The target was a protein tyrosine phosphatase from Agaricomycetes.

Target sequence: MGWRNVDAVIDNRLFLGNILAARSSRSLTERRITHILSVCTDEIPAELPASGICHMRIPVEDVDYADLLIHLPSACQFIEQALRGGGNVLVHCVQGISRSAAVVAAYLMWRRRVNSTQALDMVRSVRDQIWPNPGFQEQLVLFELCQYAPSPSNGIYYNWRMQLDRRLKAAGLR

Starting minibinder: SVHVSEKELQEAKEALRESAKRLREESGDPRFEELHEALVNGEFTEFGEVGKENFDKISASAKREFSTAFLNFLKLAHIAAQ

Computed backbone of the complex, before any changes:
Amino acid sequence: MGWRNVDAVIDNRLFLGNILAARSSRSLTERRITHILSVCTDEIPAELPASGICHMRIPVEDVDYADLLIHLPSACQFIEQALRGGGNVLVHCVQGISRSAAVVAAYLMWRRRVNSTQALDMVRSVRDQIWPNPGFQEQLVLFELCQYAPSPSNGIYYNWRMQLDRRLKAAGLR
Amino acid sequence: SVHVSEKELQEAKEALRESAKRLREESGDPRFEELHEALVNGEFTEFGEVGKENFDKISASAKREFSTAFLNFLKLAHIAAQ
């Protein structure tokens, strides 16, 4: 089992990687990356305007109480629009194991109409070290149950969010 | 119209327990036993702190079995809570 900084998920068009891949000019150029989705708070050089790379950030920590779910629709649209436009996309976080893996799985669920188990199996088949934290795995289930439209007006999302906030308050984390 | 019986939910919990036991057996890390209990109870976990070296000892099939059981449990639990 090898440790790689970046793996191709869709035919050398959609890539999943760690922050070293996102910070490597050679890695980005070799794969002709035009769009980067950062699922972390750590900065990369390619987000500067002069890079010519279209950049989006989902600023979440790799903790099971972070709300990634609310960002999944916009993440899916960013990836889809880039691919339909002929671009190549890197989705990354710090380690390329949890946050970014969950986002790529969500995109596969939305685009290919597969469930969370199938999507994670597809990602694991190309990057076998992925292991999204339990909160993100739950949020993939919720993404399907919300019919890919989590929002404050979605009853399933709203109820989950309210319970999460109560648990955070009880645990002294918010 | 969708309904989850108590039996279905209990079977999902048992499948999750068995898959977590396999993770413990393959990794040698007793924290997988505690992780299972926290997950069933909807408690926050330190999942990202589970030792990576021990994680590498776990077979692909054990990881897949655990994810399948956990995702199934989560789906049933959320449906049942409606």

Every structure here was computed, and every binding outcome was inferred from those models rather than measured.

The first mutant paired D56N with H78S, and predicted binding was greatly reduced. On the binder's fourth helix, His78 had hydrogen-bonded to target Glu138 and rested against Leu142, whereas the short serine made no stable contact. Asn56, on helix 3, reached target Trp3. Losing the histidine seemed the likelier cause, though the swaps were not separated.

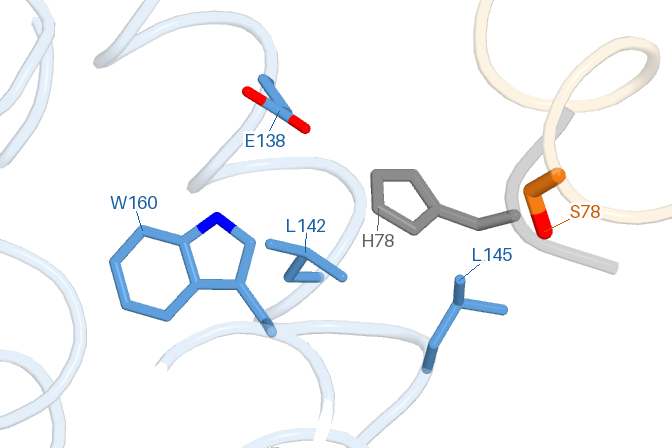
H78S beside target Glu138 and Leu142, with the old side chain gray, the new one orange and target residues blue. Only one of the repeated predictions is pictured each time, with dashes for its possible hydrogen bonds; the text goes by what most predictions agree on, which may be fewer bonds.

Again from the starting design, F44E with S67W was predicted to bind far more weakly. Phe44, on helix 3, had nestled among target Asp64, Tyr65, Leu164, Arg167 and Leu168, while Ser67, on helix 4, only grazed the target. The mutant could not be placed reliably, so its contacts offered no explanation.

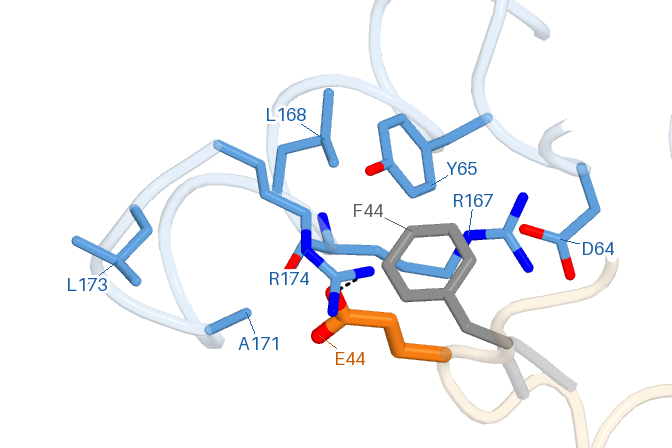
F44E with target Asp64, Tyr65, Arg167 and Leu168.

With N41Q, on helix 2, predicted binding was greatly improved, and this mutant became the current lead. Neither amide held a stable contact with the target, so local contacts did not explain the gain. Elsewhere, binder Lys52 found a hydrogen bond to the backbone of target Asp62, and binder Ala60 met target Asp128, suggesting an indirect effect.

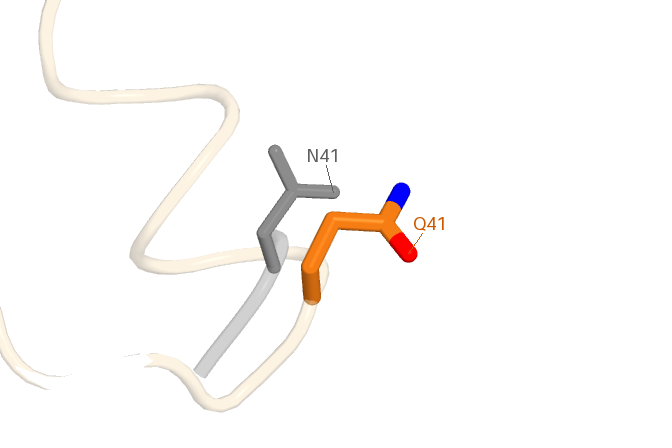
N41Q, with no target residue near enough to draw.

Adding F44V and S67Q to that lead sharply reduced predicted binding. Valine kept target Tyr65 and Arg167 but lost Leu164 and Leu168, which the larger ring had reached. Binder Ser67 had by now been hydrogen-bonding to target Trp131 and Gln137; glutamine bonded to Arg124 and Gln137 instead. Binder Lys52 also let go of target Asp62. Lost hydrophobic contact was plausible as a cause, but either swap could have contributed.

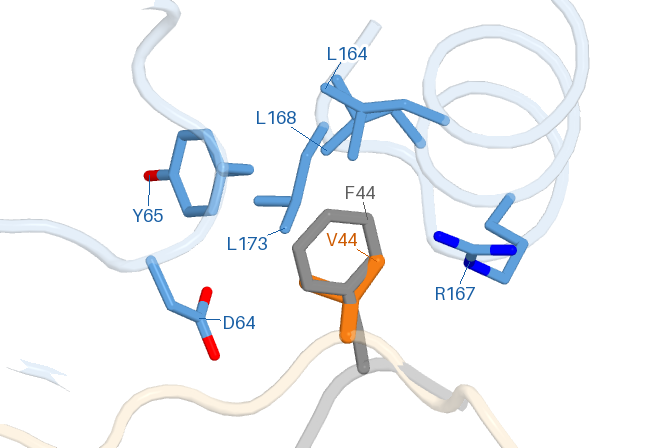
F44V among target Tyr65, Leu164, Arg167 and Leu168.

The single swap L71E, on helix 4, was predicted to bind more weakly than the current lead. Leucine had lain against target Ser116, Thr117, Gln137 and Val141. Glutamate hydrogen-bonded to Ser116 and Thr117, but its charge sat near target Glu144, and the binder shifted. Repulsion and the cost of stripping water from a carboxylate probably outweighed the new bonds.

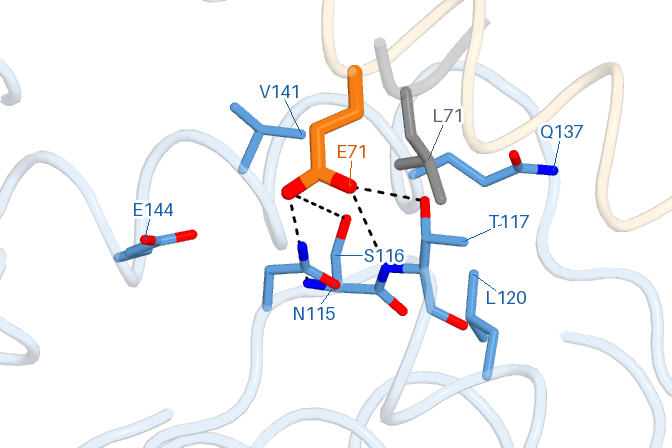
L71E near target Ser116, Thr117, Val141 and Glu144.

Predicted binding was improved by S67D with L71M, and both entered the current lead. Asp67 kept the serine's hydrogen bonds to target Trp131 and Gln137 and added a salt bridge to Arg124. Methionine, long, flexible and nonpolar, retained the leucine's partners and also reached target Leu120. Both changes made chemical sense, but neither was tested alone.

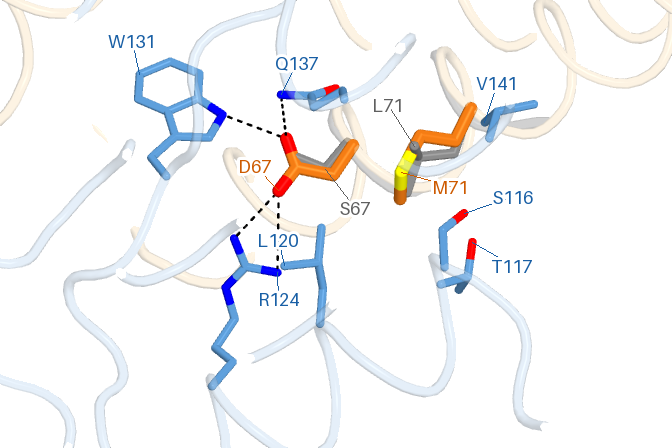
S67D and L71M with target Leu120, Arg124, Trp131, Gln137 and Val141.

The mutant carrying E65F and D67S was predicted to bind much more weakly and was dropped. Glu65, on helix 4, had made no lasting target contact, and the return to serine removed the charge that had paired with target Arg124. No trustworthy arrangement of the complex emerged, leaving the cause open.

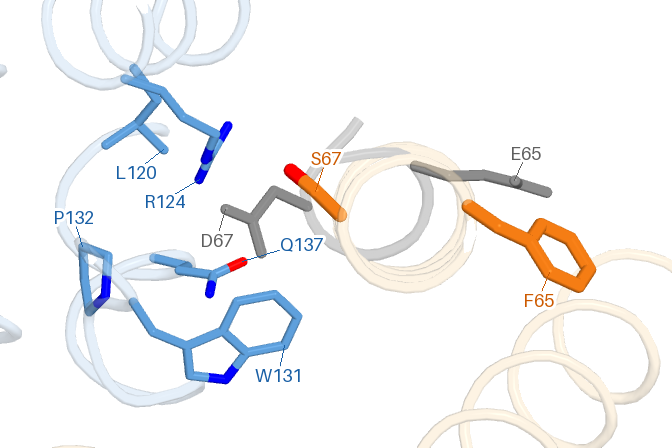
E65F and D67S with target Arg124, Trp131 and Gln137.

K63L, also on helix 4, reduced predicted binding, so the lysine stayed. Both side chains leaned on target Trp131. Lysine can offer an aromatic ring a positive charge as well as a hydrocarbon stem, which may have mattered, though the contacts did not establish this.

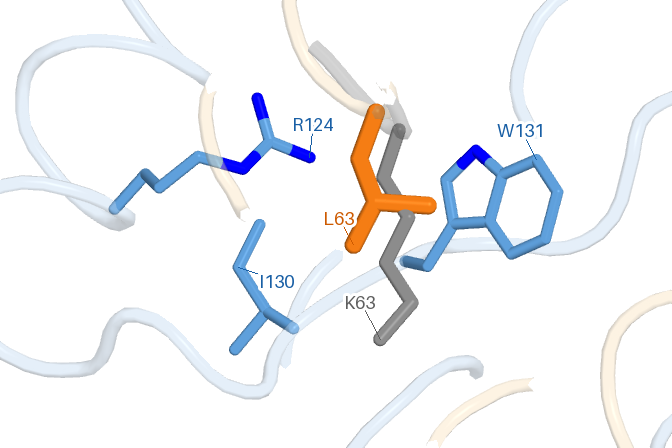
K63L beside target Arg124, Ile130 and Trp131.

F47Y with A60Y left predicted binding essentially unchanged. On helix 3, either ring at position 47 merely brushed target Pro134. On helix 4, Tyr60 lay against target Arg124 and Asp128, which alanine had scarcely reached in this lead. The extra contact brought no evident benefit, and neither swap was kept.

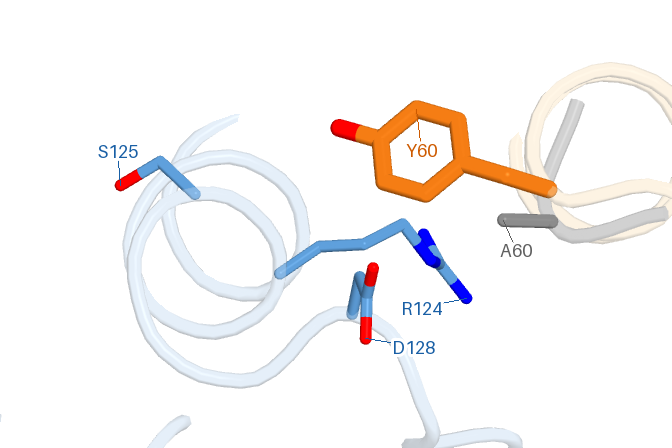
A60Y near target Arg124, Ser125 and Asp128.

Combining D56G with D67S gave a mutant predicted to bind more tightly, and it became the current lead. Binder position 56 had no stable target contact before or after. Ser67 gave up the salt bridge to target Arg124 but still bonded to Trp131 and Gln137. Meanwhile, binder Phe44 moved from target Tyr65, Leu164 and Arg167 toward Asp64, Pro134 and Gly135. Perhaps glycine let helix 3 settle differently. The salt bridge was dispensable here, which cast suspicion on E65F in the earlier pairing.

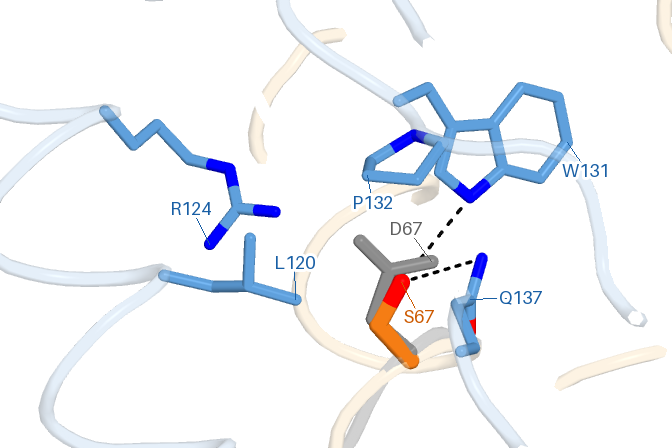
D67S with target Arg124, Trp131 and Gln137.

Predicted binding was about the same after Q41E and T45Q, and the lead stood. Binder Gln41 had only skimmed target Arg167, and glutamate held no contact. On helix 3, Gln45 lost the threonine's hydrogen bond to target Asp64, suggesting that this bond was not essential.

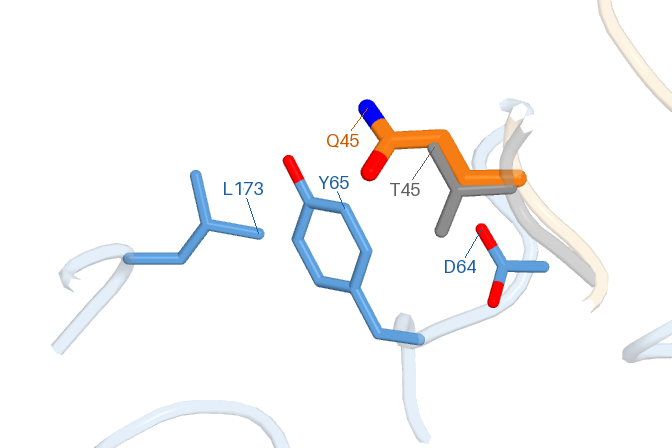
T45Q near target Asp64, Tyr65 and Leu173.

K75R, on helix 4, left predicted binding practically unchanged and was not adopted. Arginine preserved the salt bridge to target Glu144 and the contact with Val141, while trading Leu145 for a hydrogen bond to Ser116. Either long, positive side chain appeared to serve.

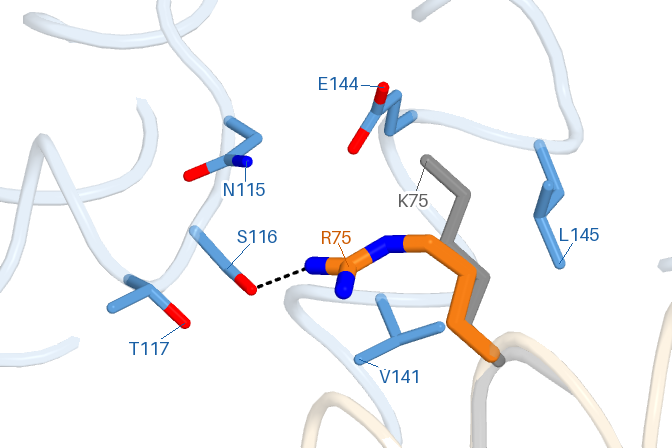
K75R with target Ser116, Val141, Glu144 and Leu145.

With F44V and M71N, predicted binding was strongly reduced. Valine sat by target Tyr65, Arg167 and Leu168, away from the ring's site around Pro134. Asn71 hydrogen-bonded to target Ser116 and touched Val141, but lost the methionine's contacts with Thr117, Leu120 and Gln137, and the whole binder shifted. Shrinking both hydrophobic side chains probably loosened the fit, although their shares were unknown.

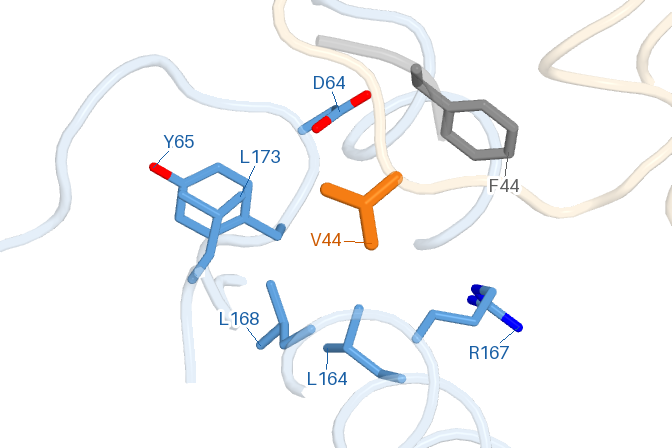
F44V near target Tyr65, Arg167 and Leu168, with the old binder laid onto the new pose.

T68H, on helix 4, was predicted to bind about as tightly as the current lead. Histidine kept the threonine's contact with target Thr117 and added a hydrogen bond to Asp121. That bond may simply have replaced bonds to water, and the threonine stayed.

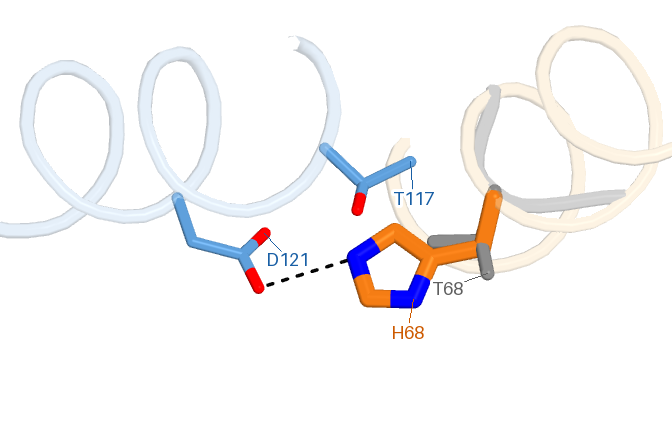
T68H beside target Thr117 and Asp121.

F55Y with R64N made no real difference to predicted binding and was set aside. On helix 3, Tyr55 kept the phenylalanine's contacts with target Ile97 and Trp131, reached Trp3 and bonded to the backbone of Gln129. On helix 4, Asn64 lost the arginine's salt bridge to target Asp121 but replaced a like-charge encounter with target Arg124 by a hydrogen bond. Gains and losses may have cancelled.

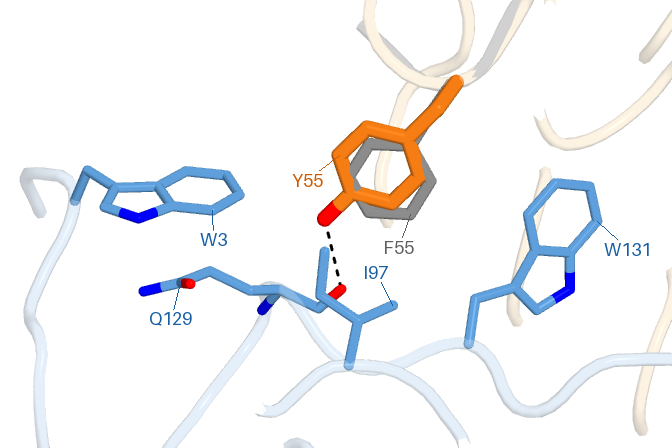
F55Y among target Trp3, Ile97, Gln129 and Trp131.

The best design overall carried N41Q, D56G and L71M, with position 67 back at serine, and was predicted to bind far more tightly than the start.

Final sequence: SVHVSEKELQEAKEALRESAKRLREESGDPRFEELHEALVQGEFTEFGEVGKENFGKISASAKREFSTAFMNFLKLAHIAAQ

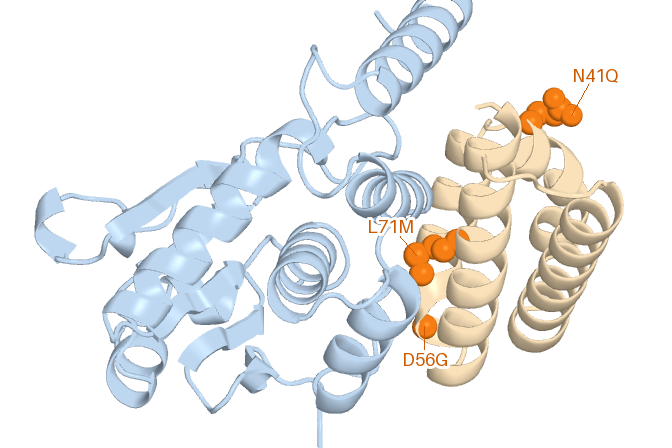
The final complex, with the target pale blue, the binder pale orange and the N41Q, D56G and L71M changes as orange spheres.

The predictions favored an interface carried mainly by helix 4. They preferred a nonpolar methionine or leucine at binder position 71, against target Val141, and lysine over leucine at 63, against target Trp131. Position 75 accepted lysine or arginine opposite target Glu144, and position 67 suited a small hydrogen-bonding residue, serine or aspartate, facing target Trp131 and Gln137. On the evidence of paired swaps only, they also favored keeping binder His78 and Phe44, while either aromatic ring served at 55. Away from direct contact, glutamine was preferred to asparagine at 41, and glycine at 56 accompanied a gain.

What the predictions discouraged was negative charge at binder position 71 and, less certainly, asparagine there, a small or charged residue at 44, and bulky replacements at 65 or 67. Extra hydrogen bonds alone did not reliably improve predicted binding, least of all when they came at the expense of hydrophobic contact.